# Substitutions in a minibinder against a MarR family transcriptional regulator

Target, a MarR family transcriptional regulator (possibly one domain of it): MTITIKRIYSEALDSDGKRILVDRLWPRGIKKEVAKIDLWAKEITPSNELRKWYHEDMPARWEEFQVRYQAELAEHHDQLQQLKALAKQEHITLLTAAKNEHQNHATVLKSILES

Starting design, a 65-residue minibinder: QSALDIFEDIVYAKKDSDGYDFYKAVIRGEKPIDFEDPDANENDKEFLAARAELLASGVDLEKYL

This is the structural model for those sequences.
Amino acid sequence: MTITIKRIYSEALDSDGKRILVDRLWPRGIKKEVAKIDLWAKEITPSNELRKWYHEDMPARWEEFQVRYQAELAEHHDQLQQLKALAKQEHITLLTAAKNEHQNHATVLKSILES
Amino acid sequence: QSALDIFEDIVYAKKDSDGYDFYKAVIRGEKPIDFEDPDANENDKEFLAARAELLASGVDLEKYL
Repeated sequence: MTITIKRIYSEALDSDGKRILVDRLWPRGIKKEVAKIDLWAKEITPSNELRKWYHEDMPARWEEFQVRYQAELAEHHDQLQQLKALAKQEHITLLTAAKNEHQNHATVLKSILES
Repeated sequence: QSALDIFEDIVYAKKDSDGYDFYKAVIRGEKPIDFEDPDANENDKEFLAARAELLASGVDLEKYL
């Protein structure tokens, strides 16, 4: 199982495998017809309510954000199983516009998919 | 869906991402609105429309930064 995370604005490479956008809203400046996005998994992104809460104090709320986002993901078992099955068969790359490369929702999702 | 709901949804979805500086500058009036912006997408168009409606209603948008 090979899962990587890249910024959506990074150059698309053949080595990315299946390219999966995991942001709820489409990124500014990227046209769908040239984005090389194989799947837009917007249904499994953090809820608006969770995002509002988290952004009040991101450094202090990072650990609890992970717990709450994992709880939200439990509501999407079938879609997570489909992504796990895909990752077992081929390389996948999770794409996000998140600025913090180490503390973002894509890292939580990657951890869940690898479990 | 109200203009406030649309505005908040977009702002909070973008706050921790690349490109948030665009929304922050627009909210603060530091960036002129470009209707022919080639980088704009449907979310940006909804954001600008919602922003215009909220400003016309007297809402202080900076409190959402």

The site spanned the target loop from Arg24 to Gly29, a helical face carrying Asn48, Arg51, Lys52 and His55, and a patch formed by Arg7, Tyr9 and Ala97 to Lys99. It was rich in basic side chains, with Leu25 offering a hydrophobic surface. The binder met it with three helices and their connecting loops. All structures and binding outcomes below were predicted, and none was measured experimentally.

## 1. N41D

Asn41, in a binder loop, donated hydrogen bonds to the backbone of target Trp26 and Pro27. With aspartate in its place, the mutant was predicted to bind more weakly than the starting design and was set aside. Asp41 only grazed the target loop, probably because a carboxylate cannot donate hydrogen bonds to backbone carbonyls as an amide can.

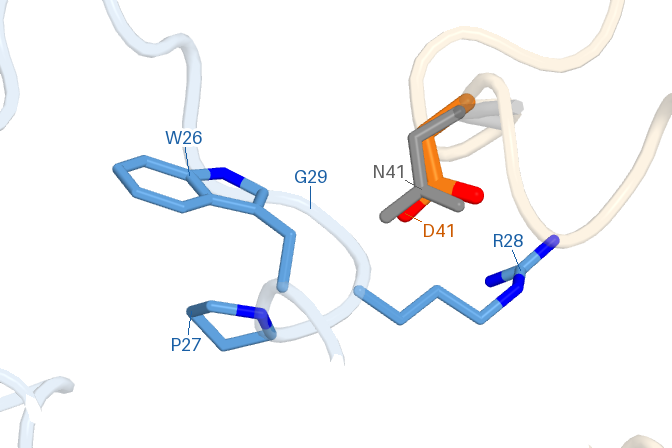
Binder substitution N41D, with the old side chain in gray, the new one in orange, and target Trp26, Pro27, Arg28 and Gly29 in blue. Only one of the repeated predictions is pictured each time, with dashes for its possible hydrogen bonds; the text counts only contacts that most of the models share.

## 2. D18Q

Glutamine replaced Asp18 of binder helix 2, which formed a salt bridge with target Arg7, lay against Tyr9 and shared a backbone hydrogen bond with Ala97. The mutant was predicted to bind more tightly and became the best design so far. Gln18 kept these partners, although the salt bridge became a simple contact, and binder Asp9 gained a backbone hydrogen bond to target Arg24. A negative charge therefore seemed unnecessary at position 18.

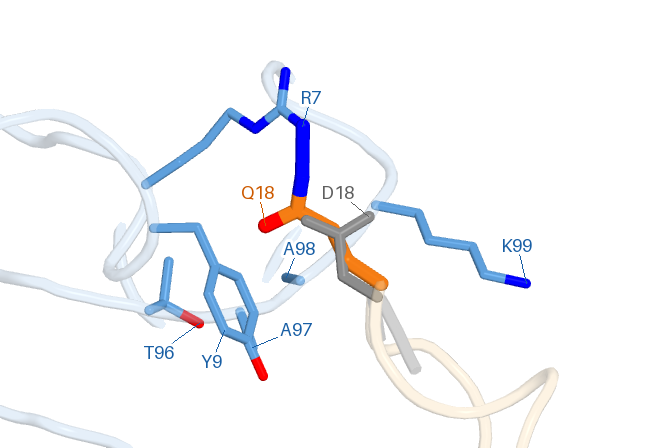
D18Q beside target Arg7, Tyr9 and Ala97.

## 3. Y12Q and S17Q

Binder Tyr12, in helix 1, rested on target Lys52, and Ser17, in the following loop, touched target Ala97. Changing both to glutamine left predicted binding about the same, and neither substitution was kept. The original contacts persisted, while Gln12 added a hydrogen bond to target His55 and Gln17 to target Asp23. These bonds may only have repaid the cost of removing water from the amides.

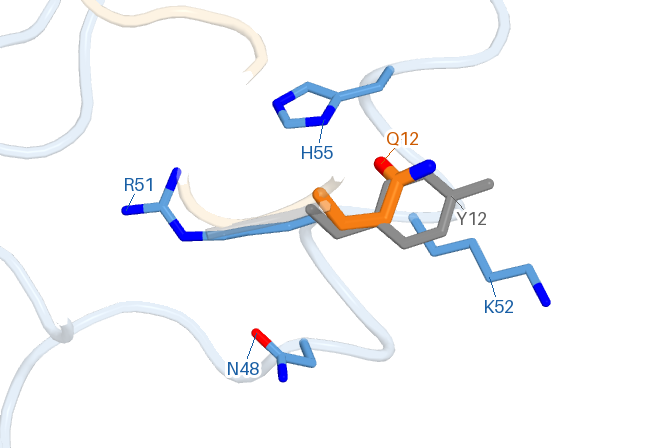
Y12Q with target Asn48, Arg51, Lys52 and His55.

## 4. D9Q and D44Q

This mutant neutralized Asp9 in binder helix 1 and Asp44 in helix 3, which formed salt bridges with target Arg24 and Arg28, respectively. It was predicted to bind much more weakly than the best design so far and was dropped. No reliable complex emerged. Lost charge pairing was a likely cause, although this mutant alone could not separate the two substitutions.

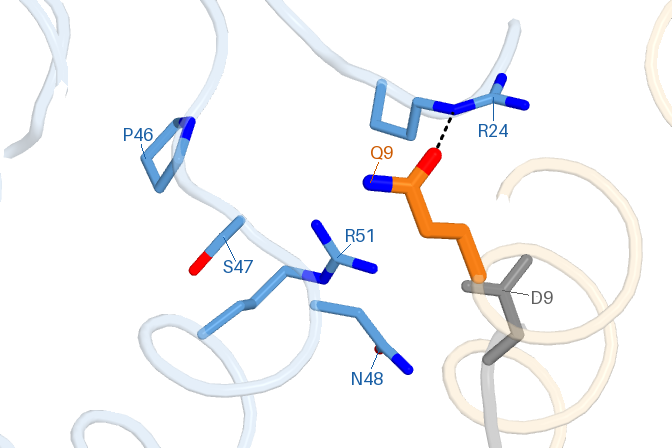
D9Q near target Arg24, Asn48 and Arg51.

## 5. D44A

Binder Asp44, the helix 3 partner of target Arg28, was shortened to alanine. Predicted binding fell sharply, so aspartate stayed. The mutant could not be placed on the target with confidence, suggesting that this salt bridge helped anchor the binder.

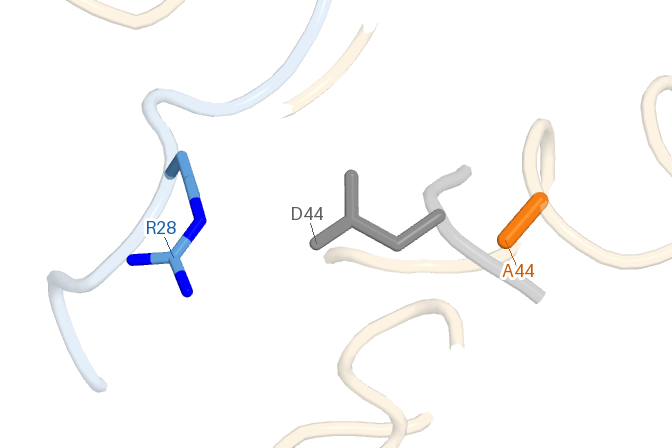
D44A opposite target Arg28.

## 6. K15L and S17Y

Leucine replaced binder Lys15, which lay against target His55 at the end of helix 1, and tyrosine replaced Ser17, next to target Ala97. The pair was predicted to bind far more weakly and was discarded. Leu15 still met His55, while Tyr17 contacted target Asp23, Ala97 and Ala98 and hydrogen-bonded to Arg51 and His105. These added contacts did not explain the loss, though fitting a large ring into the loop may have carried a cost.

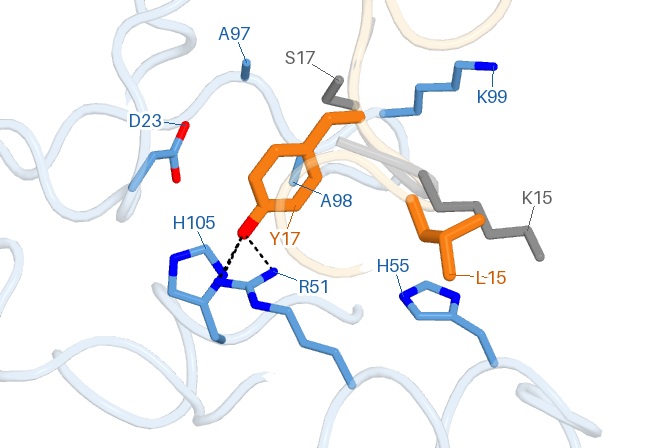
K15L and S17Y among target Asp23, Arg51, His55, Ala97 and His105.

## 7. E8A and K15Q

In binder helix 1, Glu8 formed a salt bridge with target Lys52, and Lys15 touched target His55. With alanine and glutamine at these positions, the design was predicted to bind much more weakly and was not retained. Its binding geometry was uncertain. Removing the salt bridge may have contributed, but neither substitution was tested alone.

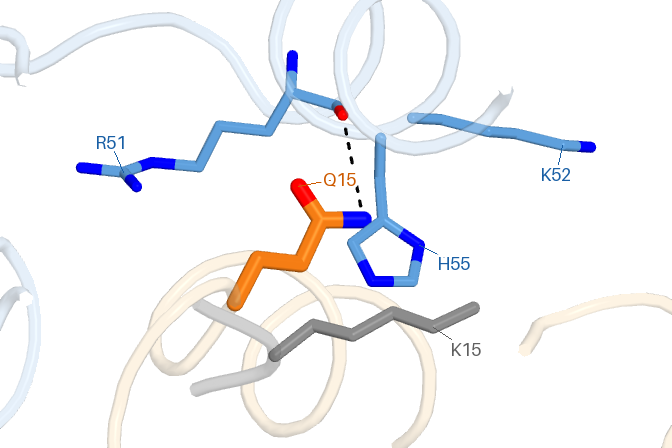
K15Q with target Arg51, Lys52 and His55.

## 8. D9Y

Tyrosine replaced binder Asp9, which held target Arg24 through a salt bridge and a backbone hydrogen bond. A large loss of predicted affinity followed, and Asp9 was kept. The ring lay against target Arg24, Leu25 and Asn48 without those polar interactions. Packing appeared to be a poor substitute for an acid beside this arginine.

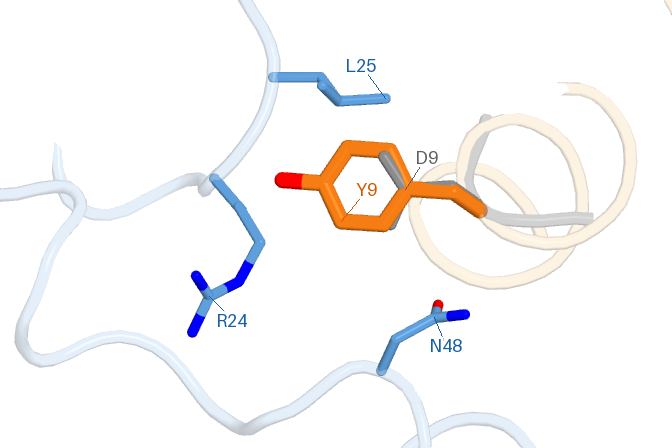
D9Y beside target Arg24, Leu25 and Asn48.

## 9. A13F

Ala13 of binder helix 1, in contact with target Leu25, was enlarged to phenylalanine. The mutant was predicted to bind far more weakly and was set aside. No dependable bound arrangement was found, plausibly because a space suited to a methyl group could not hold an aromatic ring.

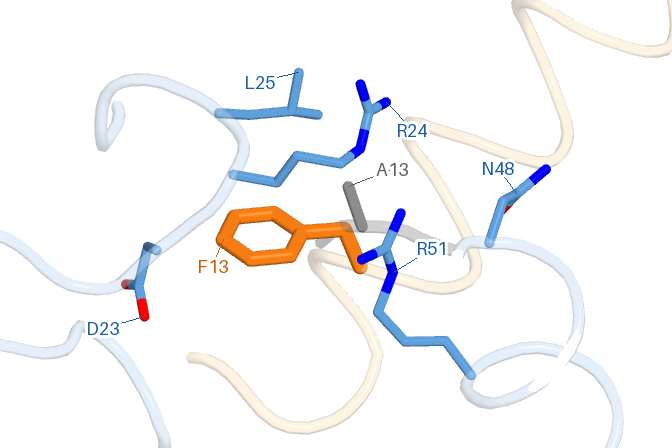
A13F near target Arg24, Leu25, Asn48 and Arg51.

## 10. I10E

Binder Ile10, which also met target Leu25 from helix 1, became glutamate. Binding was predicted to be much weaker, leaving the best design so far unchanged. The complex could not be modelled reliably. A carboxylate against leucine would probably sacrifice hydrophobic contact and partly bury an unpaired charge.

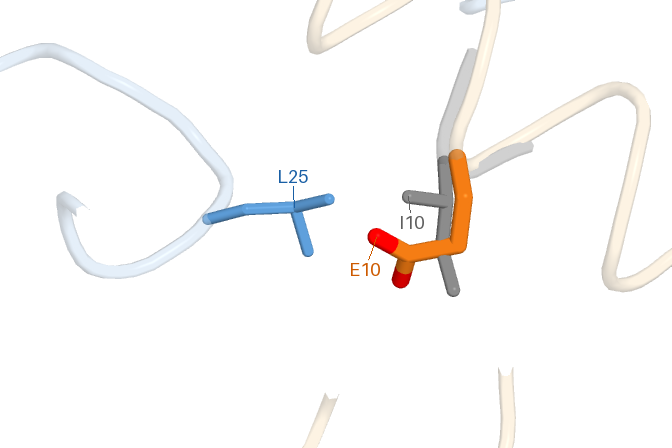
I10E, overlaid on the earlier design's pose, with target Leu25.

## 11. D16E

Binder loop residue Asp16 touched target His55 and Met58 and shared a backbone hydrogen bond with Lys99. Lengthening it to glutamate gave a mutant predicted to bind more weakly, which was not carried forward. Glu16 preserved those contacts, reached target Tyr54 and formed a salt bridge with target Arg51, so the contacts offered no explanation for the decline.

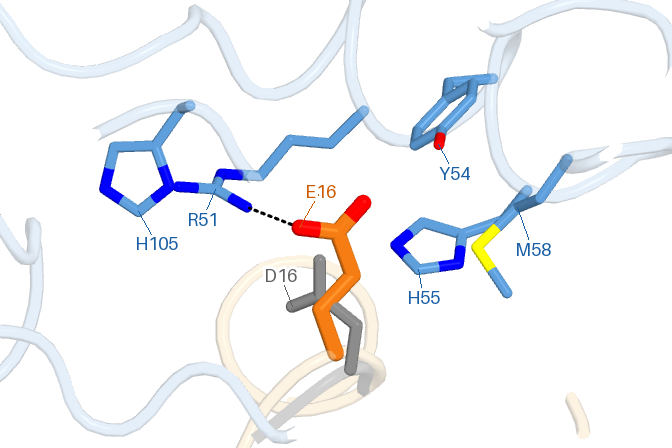
D16E with target Arg51, Tyr54, His55 and Met58.

## 12. K14Y

Tyrosine replaced Lys14 of binder helix 1, which lay along target Leu25 and hydrogen-bonded to the Trp26 backbone. Predicted affinity was essentially unchanged, and the substitution was not adopted. Tyr14 reproduced these interactions and also leaned on Trp26. Among other shifts, binder Asp21 gained a salt bridge to target Lys99, while binder Asp37 lost its bridge to target Arg28. Gains and losses may have cancelled.

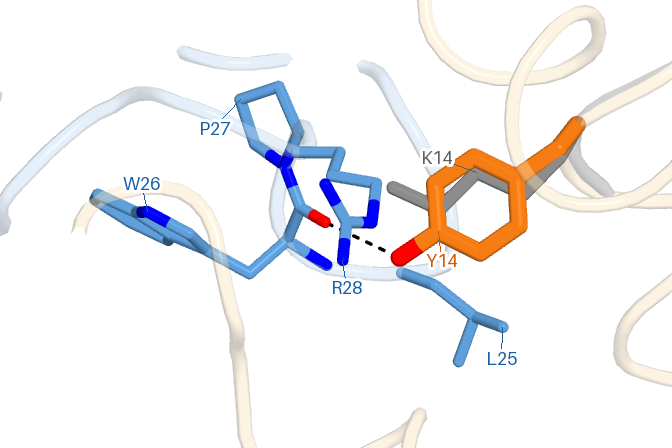
K14Y beside target Leu25, Trp26, Pro27 and Arg28.

## 13. I10W and S17D

Binder Ile10, against target Leu25, became tryptophan, and Ser17, against target Ala97, became aspartate. This combination was predicted to bind much more weakly and was dropped. It yielded no trustworthy complex. Excess bulk at position 10, a poorly accommodated charge at position 17, or both could have been responsible.

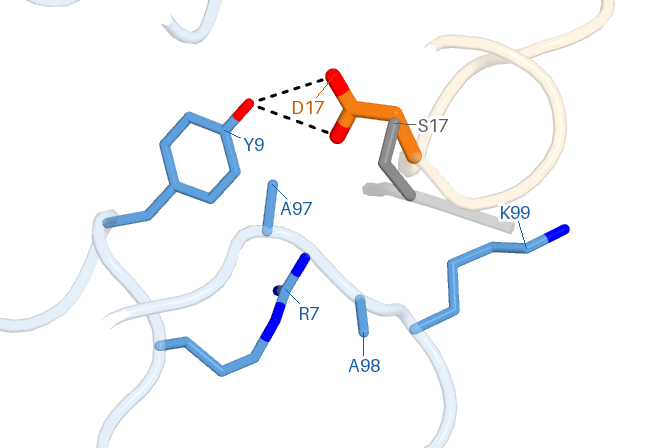
S17D near target Arg7, Tyr9, Ala97 and Lys99.

## 14. G19D

Aspartate was introduced at Gly19 of binder helix 2, which had no persistent contact with the target. Predicted to bind more tightly, this mutant became the best design so far, carrying D18Q and G19D. Asp19 hydrogen-bonded to target Tyr9 and the Arg28 backbone and rested against Arg28. Binder Asp21 also paired with target Lys99, binder Tyr23 met target Arg28, and binder Asn43 bonded to the target Trp26 backbone. The acid probably suited these basic surroundings, and replacing glycine may have steadied the helix.

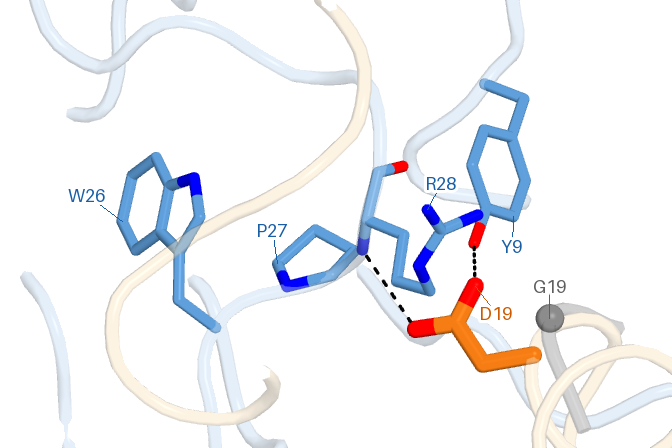
G19D with target Tyr9, Trp26, Pro27 and Arg28.

## 15. K14A and D16E

Alanine replaced binder Lys14, which contacted target Leu25 and the Trp26 backbone. Glutamate replaced binder Asp16, which by now formed a salt bridge with target Arg51 alongside its backbone bond to Lys99. The mutant was predicted to bind more tightly, and both substitutions entered the best design so far.

Ala14 only brushed Leu25, whereas Glu16 kept the aspartate's interactions, hydrogen-bonded to target His55 and lay against His55 and Met58. Since D16E alone had weakened predicted binding in mutant 11, the gain may have come from K14A, or from glutamate behaving differently alongside Ala14 or Asp19.

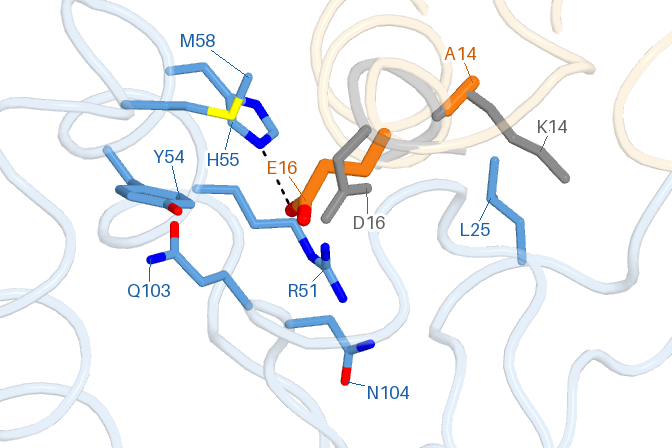
K14A and D16E with target Leu25, Arg51, His55 and Met58.

## 16. A14W and Y23D

Binder Ala14, at the edge of target Leu25, became tryptophan, and Tyr23 of helix 2, now only lightly touching target Arg28, became aspartate. Predicted binding weakened greatly, and neither was kept. Trp14 lay on Arg28 and Asp23 formed a salt bridge with it, but binder Ala13, Glu16 and Gln18 lost contact with target Arg24, Met58 and Tyr9, respectively. Crowding around Arg28 may have shifted the binder.

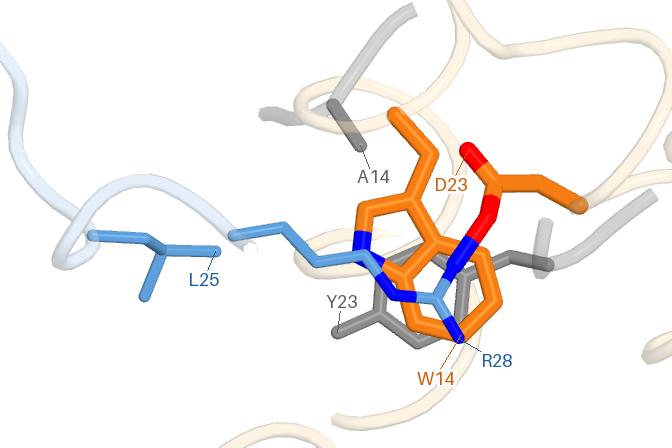
A14W and Y23D beside target Leu25 and Arg28.

## 17. E16F

Phenylalanine replaced binder Glu16, whose side chain paired with target Arg51, hydrogen-bonded to His55 and touched Met58. The mutant was predicted to bind more weakly, so glutamate remained. Phe16 kept the backbone bond to target Lys99 and contacted Arg51, Tyr54, Met58 and Phe65, but the polar side-chain interactions vanished, as did the bridge from binder Glu8 to target Lys52. Hydrophobic contact apparently did not make up for them.

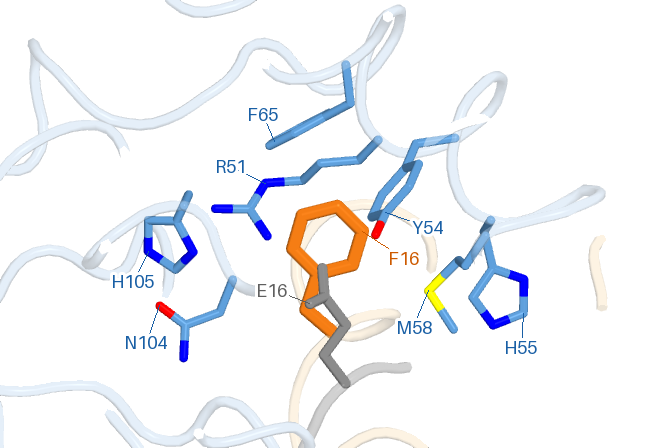
E16F among target Arg51, Tyr54, His55, Met58 and Phe65.

## Final design

The best design overall was mutant 15, carrying K14A, D16E, D18Q and G19D. It was predicted to bind far more tightly than the starting design, and its interface was modelled with confidence.

Final sequence: QSALDIFEDIVYAAKESQDYDFYKAVIRGEKPIDFEDPDANENDKEFLAARAELLASGVDLEKYL

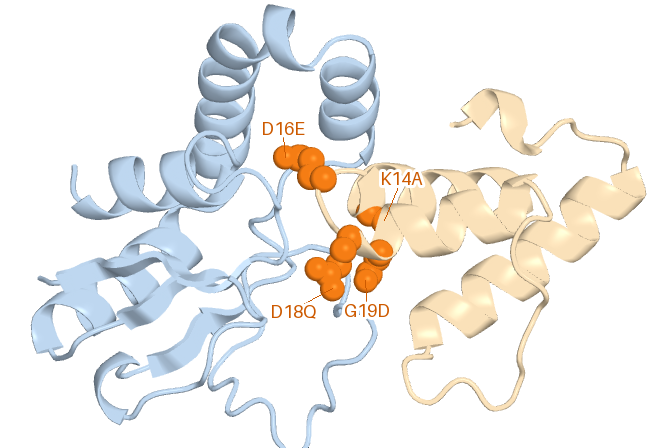
The final complex, with the target in pale blue, the binder in pale orange and side chains that differ from the start as orange spheres.

## What the predictions favored

The predictions favored binder acids facing the target's basic residues. The evidence was clearest for Asp9 against target Arg24, and for Asp44 and Asp19 at target Arg28. Binder Glu8, Glu16 and Asp21 extended the pattern to target Lys52, Arg51 and Lys99, although glutamate at position 16 was favored only in combination with other substitutions. Acids did not suit every position: neutral Gln18 was preferred beside target Tyr9, as was the hydrogen-bond donor Asn41 beside the target Trp26 backbone.

Around target Leu25, the favored binder residues were hydrophobic Ile10 and small Ala13, while position 14 accepted lysine, tyrosine or, in the final combination, alanine. The changes to avoid were removing the acid at binder position 9 or 44, adding one at 10 or 41, and placing an aromatic ring at 13 or 16. Extra contacts alone were an unreliable guide to tighter predicted binding.